At the centre of this site lies a methionine on a β-strand of the target, META domain-containing protein from a Microthrixaceae bacterium. In the starting model, more binder residues gathered around that methionine than around any other target residue. The binder was a 74-residue helical minibinder that met the target with its first and third helices. All structures and outcomes described here were computed with a prediction model; none was measured in the laboratory.

Target sequence: MQSDPLDATRWALEYLTLDGVSHMVSGRRVPEIAFLDGRVSADDGVNFAEGTYELEKDSFSASVSSTTSLSYPQEALPEHDLFEHLSSAHAAVLHGDFLHLRFGEGDNELVYHYEEEGAPA

Starting binder sequence: SLTRAEVEFLLGTIRVLQQLVAGGRITEEQALRTLLAVAKAARIDISDERLEAVFDYMFRPFRRRLARERRRRQ

Predicted structure:
């Protein structure tokens, strides 16, 4: 089995960058992402999604689908498009306790802080 | 909106304050008051209400990490 530094880890969203503009997150529920055995689970503070991911060196890809359909608040928040961003991610860079998932074209990233080992099953 | 440098500064400041809280040097209330004062001194254009929301947001996962660390030491 090849080493996968994301496997069995869980991360909490700290901020995201959209077209070079960084947005701090401040919702009531902290969006988290977890990786286990080639599977990824994520939430965007409202809904949950699950799917698969692959990591080869820094090359990252994921395919997630929402598992809930809760209504989003009237005020749109940048993290509410998280599942779309995650599905367009193409690079994962680990630096210290941070995971940077780069997505789309240009200066876009999700920045997560390490939470713990042993993601939920 | 804030620049990337301003975001990194505020989040980095919060992480330093978390270390002080974890070490028993200050309370969470003192940490919040300090954060609000630092942002004003740095002339960062963010409301106290918005910054308090970010503070509370970051302290939720921090409290979970702290509780796990204390269990491992027992």
């Amino acid at each position: 089995m090849q080493s996968d530094p994301l496997d069995a880890t869980r991360w909490a969203l700290e901020y995201l960058t959209l077209d070079g503009v960084s947005h701090m997150v401040s919702g009531r529920r902290v969006p988290e992402i977890a990786f286990l055995d080639g599977r990824v689970s994520a939430d965007d503070g409202v809904n949950f999604a699950e799917g698969t991911y692959e990591l080869e060196k820094d090359s990252f890809s994921a395919s997630v689908s929402s598992t809930t359909s809760l209504s989003y608040p009237q005020e749109a928040l940048p993290e509410h498009d998280l599942f779309e961003h995650l599905s367009s991610a193409h690079a994962a860079v680990l630096h210290g306790d941070f995971l940077h998932l780069r997505f789309g074209e240009g200066d876009n990233e999700l920045v997560y802080h390490y939470e713990e080992e042993g993601a939920p099953a | 909106s804030l620049t990337r440098a301003e975001v990194e500064f505020l989040l980095g400041t919060i992480r330093v304050l978390q270390q002080l809280v974890a070490g028993g040097r200050i309370t969470e209330e003192q940490a919040l008051r300090t954060l609000l004062a630092v942002a004003k001194a740095a002339r960062i254009d963010i409301s106290d209400e918005r910054l308090e929301a970010v503070f509370d947001y970051m302290f939720r996962p921090f409290r979970r990490r702290l509780a796990r660390e204390r269990r491992r030491r027992q």

The methionine is the target's Met24. In the starting model the binder's Val7, Leu10 and Leu11 (helix 1) and Val54 (helix 3) packed against it, while the side chain of the binder's Arg50 hydrogen-bonded to its backbone. Beside this nonpolar centre, the binder's Tyr57 reached the target's Val25, Ser26, Val30 and Pro31 and hydrogen-bonded to the backbone of the target's Leu13. Charge framed the rest: the binder's Arg4, Arg15, Arg64 and Arg68 formed salt bridges with the target's Asp107, Glu14, Glu32 and Glu116, respectively. Each candidate below was compared with the running best, which at first was the starting design.

The first candidate carried Y57W + M58K, two neighbouring replacements on helix 3. It ranked far worse in silico, and the starting design remained the running best. Tyr57 had combined nonpolar packing with a hydrogen bond to the target's Leu13 backbone, whereas Met58 had only grazed the target's Glu14. Neither new side chain was placed with confidence. The bulkier tryptophan may have been hard to fit where tyrosine had sat, but the pair does not show which replacement did the damage.

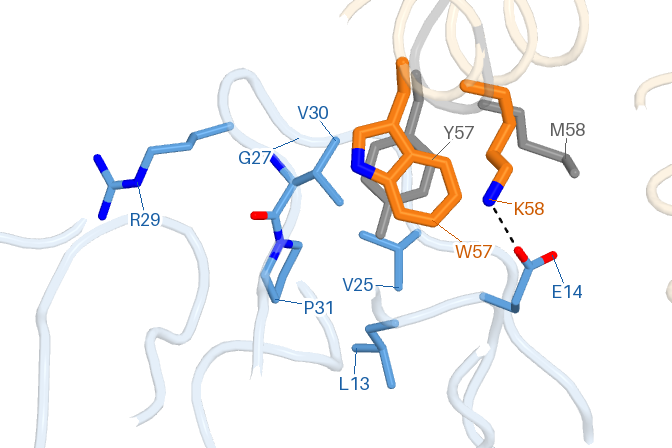
Close-up of Y57W + M58K, with the old side chains in gray, the new ones in orange and the target's Leu13, Glu14, Val25, Gly27, Arg29, Val30 and Pro31 in blue. These views use one predicted model apiece and draw its polar contacts as dashes; the text goes by what most predictions agree on, which may be fewer bonds.

The next candidate carried V54I, a replacement in the middle of helix 3. It underperformed in silico, so the running best was unchanged. Val54 packed on the target's Met24, and so did Ile54. The listed contacts therefore do not explain the result; one possibility is that there was little room for the extra carbon of isoleucine.

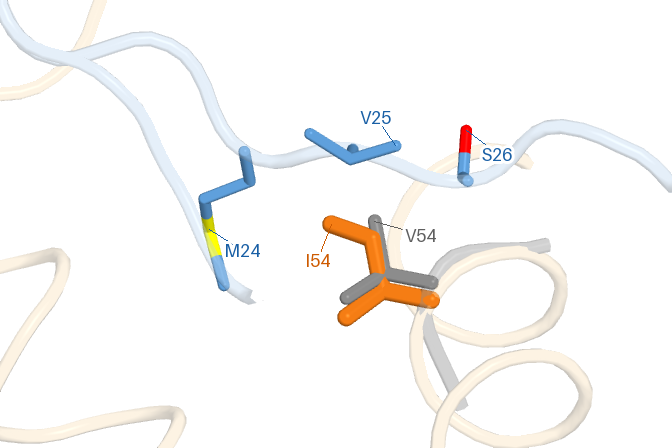
Close-up of V54I beside the target's Met24, Val25 and Ser26.

V7T + A53G came next, one replacement on each of the two contacting helices. The calculation disfavored the candidate, and it was not carried forward. Val7 had packed on the target's Tyr15, Ser22 and Met24, while Ala53 had made only slight contact with the target's Ser26. Neither Thr7 nor Gly53 had a confidently modelled position. Threonine is close to valine in size but more polar, which may suit the nonpolar surroundings of Met24 less well, although the share of each replacement is unknown.

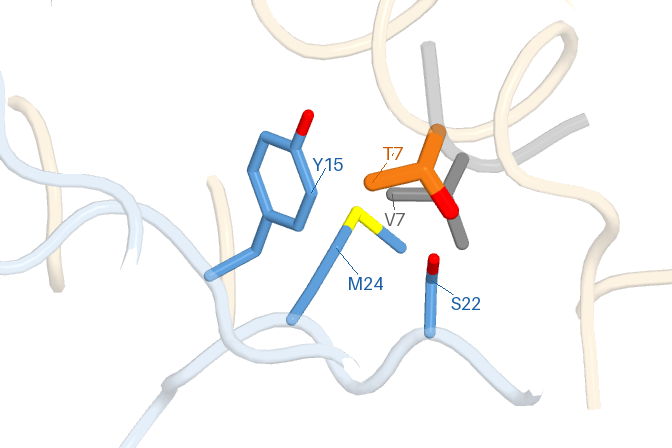
Close-up of V7T beside the target's Tyr15, Ser22 and Met24.

The following candidate carried R4M + R65Y. It scored far below the running best, which stayed in place. Arg4, near the start of helix 1, had formed a salt bridge with the target's Asp107; Arg65, on helix 3, had made only marginal contact with the target's Glu115. Both replacements removed a positive charge facing an acidic residue, a plausible reason for the large predicted loss. The model gave no reliable placement for either new side chain, and the two effects cannot be separated.

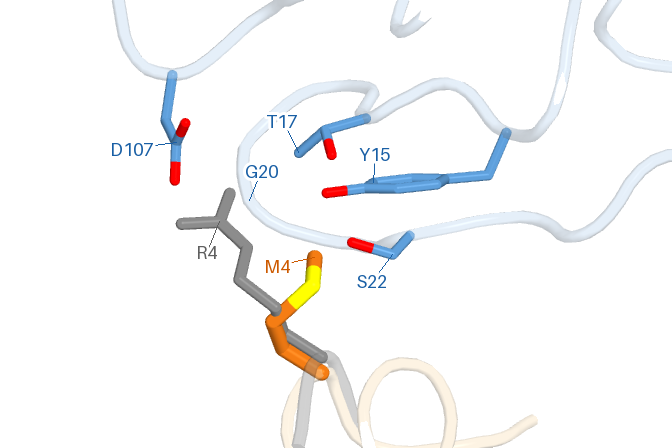
Close-up of R4M, with the variant laid onto the earlier design's pose, beside the target's Tyr15, Thr17, Gly20, Ser22 and Asp107.

V7M then tested helix 1 with a single replacement. This candidate ranked worse by calculation, and the running best did not change. Valine had packed on the target's Tyr15, Ser22 and Met24, but the position of Met7 could not be modelled with confidence. Methionine is also nonpolar, so loss of hydrophobic character cannot be the reason; its longer, more flexible side chain may simply have fitted less well than compact valine.

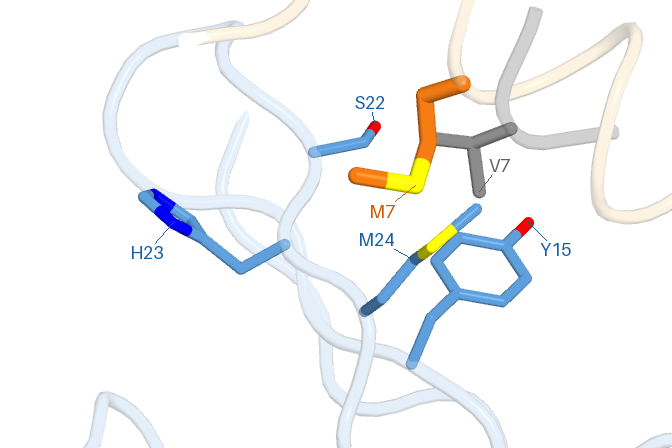
Close-up of V7M beside the target's Tyr15, Ser22, His23 and Met24.

The next candidate carried L35I + R50Y, on helices 2 and 3. It outperformed the starting design in silico and became the running best. Residue 35 had no steady contact with the target before or after. At position 50, the side-chain hydrogen bond to the backbone of the target's Met24 was kept; the arginine's hydrogen bond to the target's Ser26 gave way to packing on both Met24 and Ser26. An aromatic ring may suit the methionine better than a charged group. Elsewhere, the binder's Ser1 now packed on the target's Val21, and the binder's Leu2 paired backbone to backbone with the target's Ser22. Contacts from Tyr57 to Ser26, Pro61 to Val30 and Arg64 to Glu32 were lost. The contacts point towards R50Y, but L35I was never tested alone.

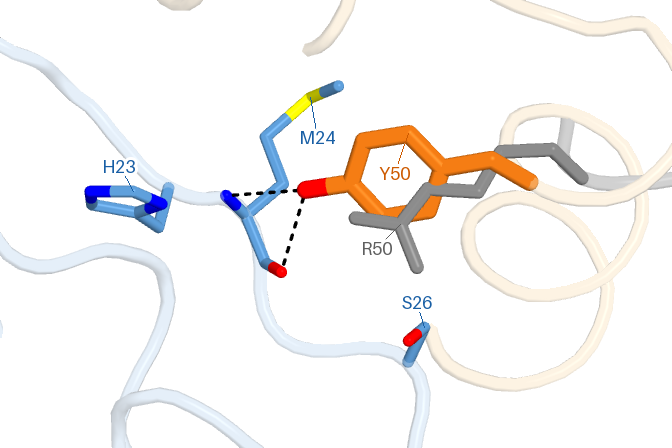
Close-up of R50Y beside the target's His23, Met24 and Ser26.

A53W followed, at a helix 3 position where alanine lightly touched the target's Ser26. The candidate scored far below the running best and was set aside. The model could not place Trp53 confidently. Exchanging one of the smallest side chains for the largest probably created more bulk than this close-fitting part of the interface could take.

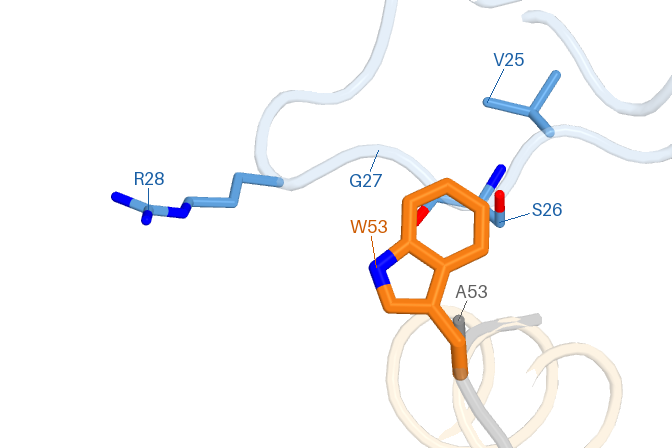
Close-up of A53W, with the variant laid onto the earlier design's pose, beside the target's Val25, Ser26, Gly27 and Arg28.

M58Q was then tried on helix 3. It was favored by the calculation and became the running best, now carrying L35I, R50Y and M58Q. Gln58 touched the target's Glu14 as lightly as Met58 had. The other recorded change was at the binder's Arg15, which packed on the target's Phe98 instead of His113. A polar side chain may be more at ease than methionine beside a charged glutamate, but the contacts alone do not account for the predicted gain.

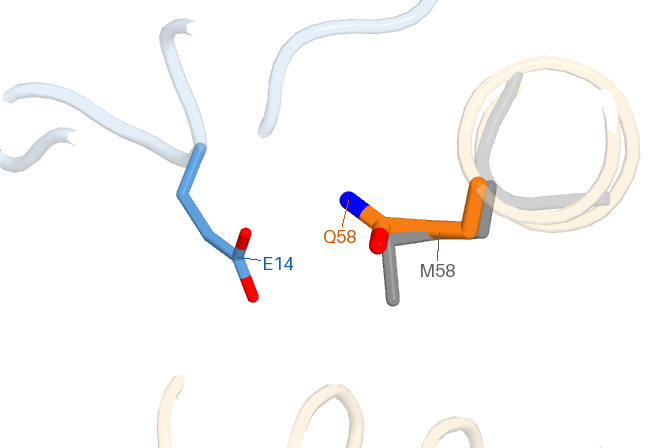
Close-up of M58Q beside the target's Glu14.

The next candidate, Q58N, kept the amide at this position on a side chain one carbon shorter. It ranked worse in silico, so glutamine stayed. Asn58 also made only marginal contact with the target's Glu14. The contacts do not explain the difference; the shorter reach may matter, but that is only an inference.

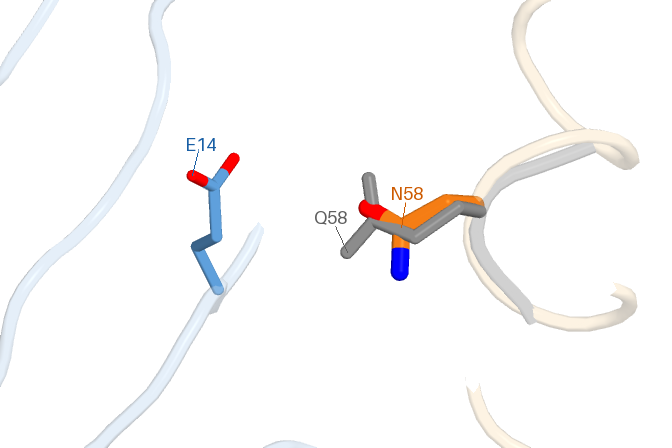
Close-up of Q58N beside the target's Glu14.

L2Q changed a residue in the loop before helix 1. The calculation put this candidate level with the running best, and it was not carried forward. The backbone pairing between binder residue 2 and the target's Ser22 survived, while the packing of the binder's Ser1 on the target's Val21 was lost. Because the pairing runs through the backbone, it could tolerate a change from a nonpolar to a polar side chain.

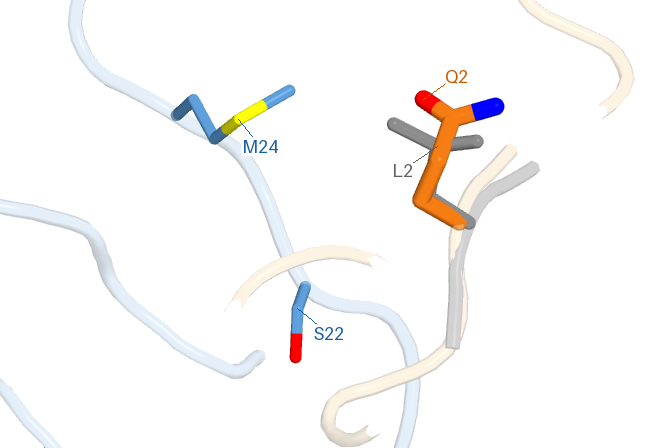
Close-up of L2Q beside the target's Ser22 and Met24.

P61L replaced a proline on helix 3 that no longer had a steady contact with the target. The candidate ranked far better in silico and became the running best. Leu61 packed on the target's Ala12 and Val30, and its larger nonpolar side chain offers a reasonable explanation for the gain. Neighbouring contacts changed too: the binder's Ala53 packed on the target's Ser26, and the binder's Arg64 formed salt bridges with the target's Glu32 and Glu115. The packing of the binder's Arg15 on Phe98 disappeared. As a single replacement, P61L can be credited with the whole predicted improvement, though not with any one contact as its cause.

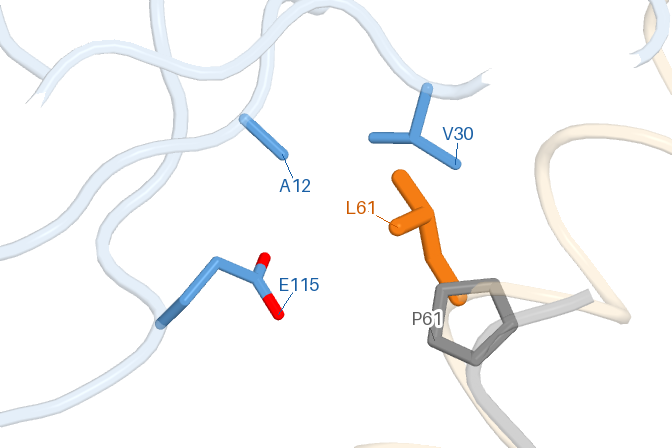
Close-up of P61L beside the target's Ala12, Val30 and Glu115.

The next candidate combined V54I + R64D on helix 3. It scored far below the running best, which was retained. Ile54 still packed on the target's Met24. Asp64 had no steady contact, whereas Arg64 had bridged the target's Glu32 and Glu115. Placing a negative charge near two glutamates is expected to hurt. V54I had ranked worse alone in an earlier background, so both replacements may have contributed. The binder's Tyr50 and Ala53 also lost their packing on Met24 and Ser26.

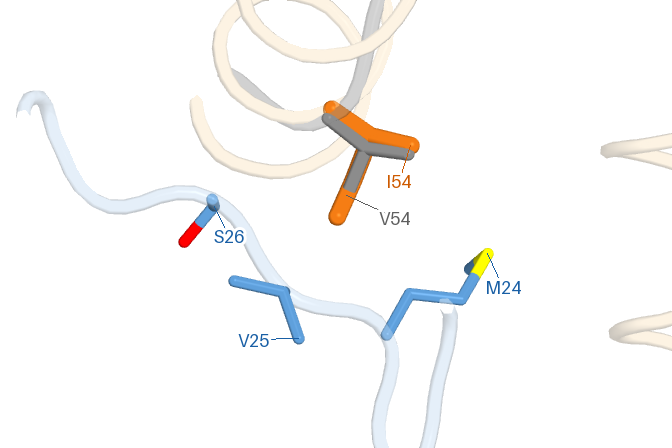
Close-up of V54I beside the target's Met24, Val25 and Ser26.

L2F + R60G came next, pairing the N-terminal loop with helix 3. This candidate underperformed in silico and was not adopted. Phe2 kept the backbone pairing with the target's Ser22 and added packing on Met24. Gly60, however, has no side chain with which to replace the hydrogen bonds Arg60 had made to the backbone of the target's Gly27 and Arg28. That loss may have outweighed the new aromatic contact. The binder's Arg4, Tyr50 and Arg64 also lost contacts with Ser22, Met24 and Glu115, respectively, and the separate effects remain unresolved.

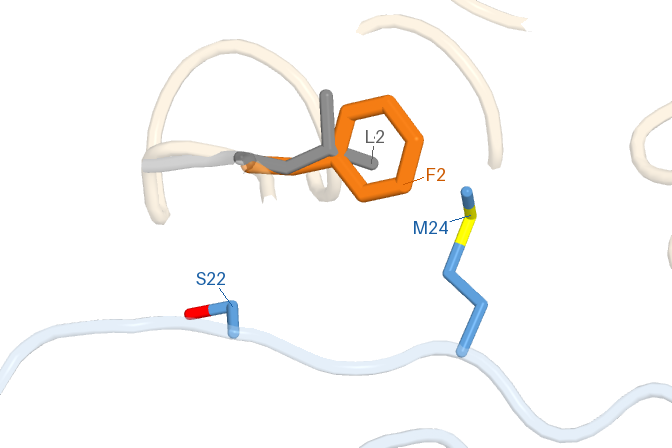
Close-up of L2F beside the target's Ser22 and Met24.

R65A + R72D altered two arginines towards the end of helix 3. The candidate was predicted to be on a par with the running best, which was kept. By this stage Arg65 hydrogen-bonded to the target's His113 and packed on it, and both packed on and formed a salt bridge with the target's Glu115. Arg72 only skimmed Glu116 and Glu117. Ala65 and Asp72 had no steady contacts. The lost interactions would suggest a cost, yet none was predicted, and the contacts do not say why.

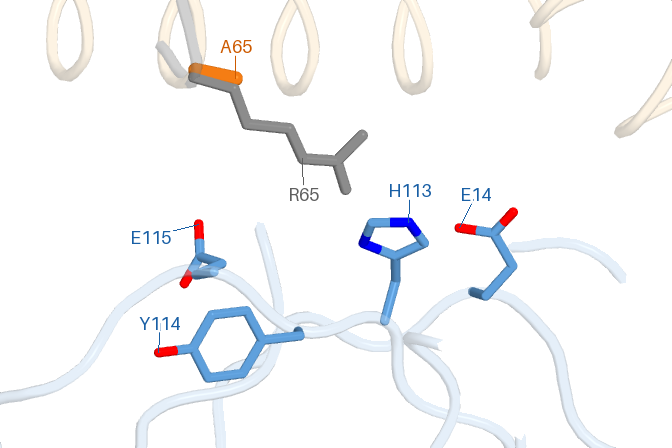
Close-up of R65A beside the target's Glu14, His113, Tyr114 and Glu115.

R4K exchanged one positive side chain for another on helix 1. The candidate ranked about equal to the running best in silico, so arginine was retained. Arg4 had made salt bridges with the target's Asp107 and Glu109, along with a hydrogen bond from its backbone to Ser22. Lys4 kept the backbone bond and the bridge to Glu109, lost the one to Asp107 and packed on Tyr15. The preserved positive charge probably explains the similar result.

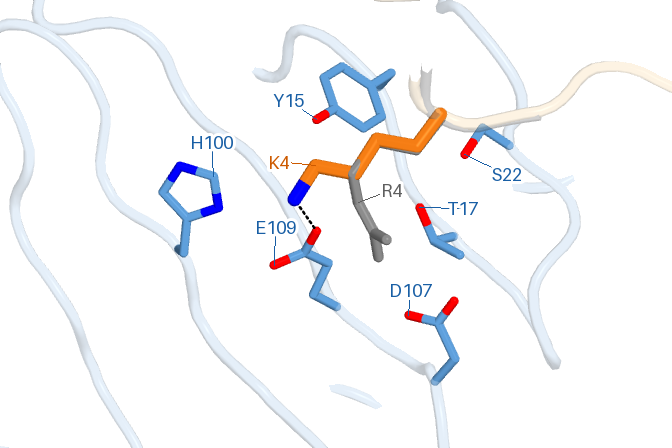
Close-up of R4K beside the target's Tyr15, Thr17, Ser22, His100, Asp107 and Glu109.

Q58R + R65M then changed two helix 3 positions together. The calculation disfavored this candidate, and it was left behind. Arg58 gained a salt bridge with the target's Glu14, while Met65 lost the contacts Arg65 had made with His113 and Glu115. The binder's Arg15 also regained its packing on Phe98. One added charge pair was evidently not enough for a better predicted result, but the contacts do not reveal which replacement was responsible.

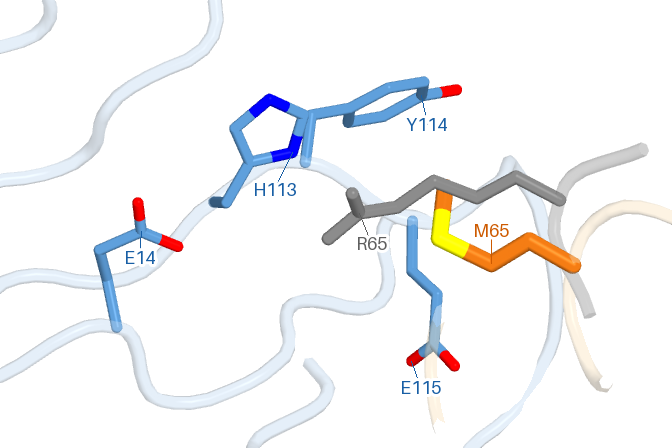
Close-up of R65M beside the target's Glu14, His113, Tyr114 and Glu115.

The next candidate carried R60L + L61F, adjacent replacements on helix 3. It ranked worse by calculation, leaving the running best in place. Leu60 packed on the target's Val30 but gave up Arg60's hydrogen bonds to the Gly27 and Arg28 backbone. Phe61 kept the contact with Ala12, lost Val30 and packed on His113 and Glu115, where the binder's Arg65 lost its own packing and salt bridge. The larger ring may have crowded that arginine, although the loss of Arg60 could equally have mattered.

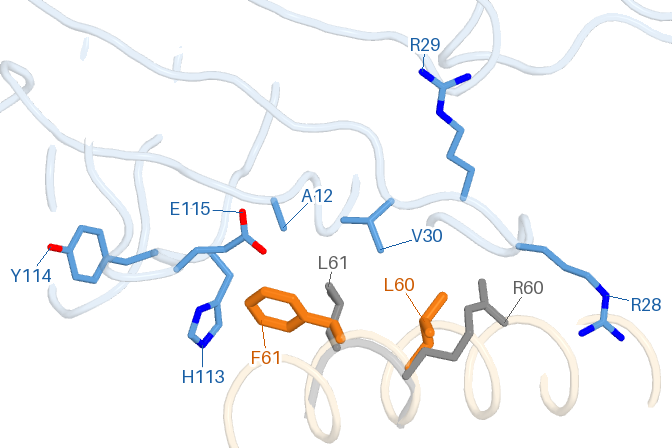
Close-up of R60L + L61F beside the target's Ala12, Arg28, Arg29, Val30, His113, Tyr114 and Glu115.

R15H changed an arginine on helix 1 that formed a salt bridge with the target's Glu14. The candidate was neither favored nor disfavored by the calculation, and Arg15 was kept. His15 made a hydrogen bond to the same glutamate. Keeping a polar partner for Glu14 may have been sufficient here.

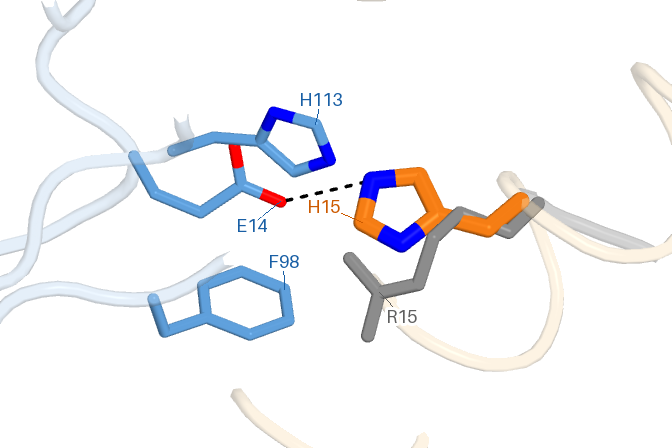
Close-up of R15H beside the target's Glu14, Phe98 and His113.

The best design overall was therefore the P61L candidate, which carried L35I, R50Y, M58Q and P61L and ranked far better in silico than the starting design.

Final binder sequence: SLTRAEVEFLLGTIRVLQQLVAGGRITEEQALRTILAVAKAARIDISDEYLEAVFDYQFRLFRRRLARERRRRQ

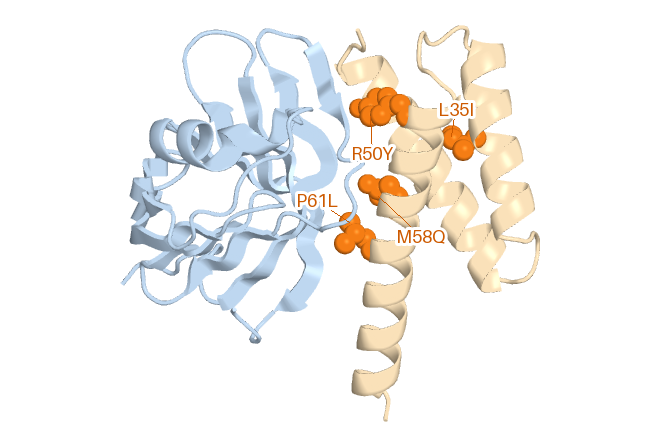
The whole final complex, with the target in pale blue, the binder in pale orange and the side chains that differ from the starting design shown as orange spheres.

Taken together, the predictions favor a binder that covers the target's Met24 with compact nonpolar side chains and an aromatic ring. Valine was the best choice tried at positions 7 and 54, with Leu10 and Leu11 completing the nonpolar surface. Tyrosine at 50 appears to suit Met24, although it arrived together with L35I. Tyr57 is worth keeping for its mixture of packing and hydrogen bonding, even though its only replacement was tested alongside another. Position 53 should stay small: tryptophan was strongly disfavored, and glycine appeared only in a losing pair.

Leucine at 61 has the clearest support, as it filled the space beside the target's Ala12 and Val30 and brought a large predicted gain by itself. Phenylalanine there did worse, but only in company with R60L. Arg60 seems worth keeping for its hydrogen bonds to the Gly27 and Arg28 backbone, since both candidates lacking it ranked worse, each with a second replacement.

The target's acidic residues favor positive or polar partners. Position 4 should carry a positive charge towards Asp107 and Glu109, and lysine served about as well as arginine. Arg64 suits Glu32 and Glu115, where an acidic side chain is best avoided. Arginine and histidine were equivalent at 15, opposite Glu14. Glutamine was the best side chain tried at 58, for reasons the contacts leave open. Arg65 looks less essential than its contacts imply, and the side chain at position 2 appears to matter less than its backbone pairing with Ser22.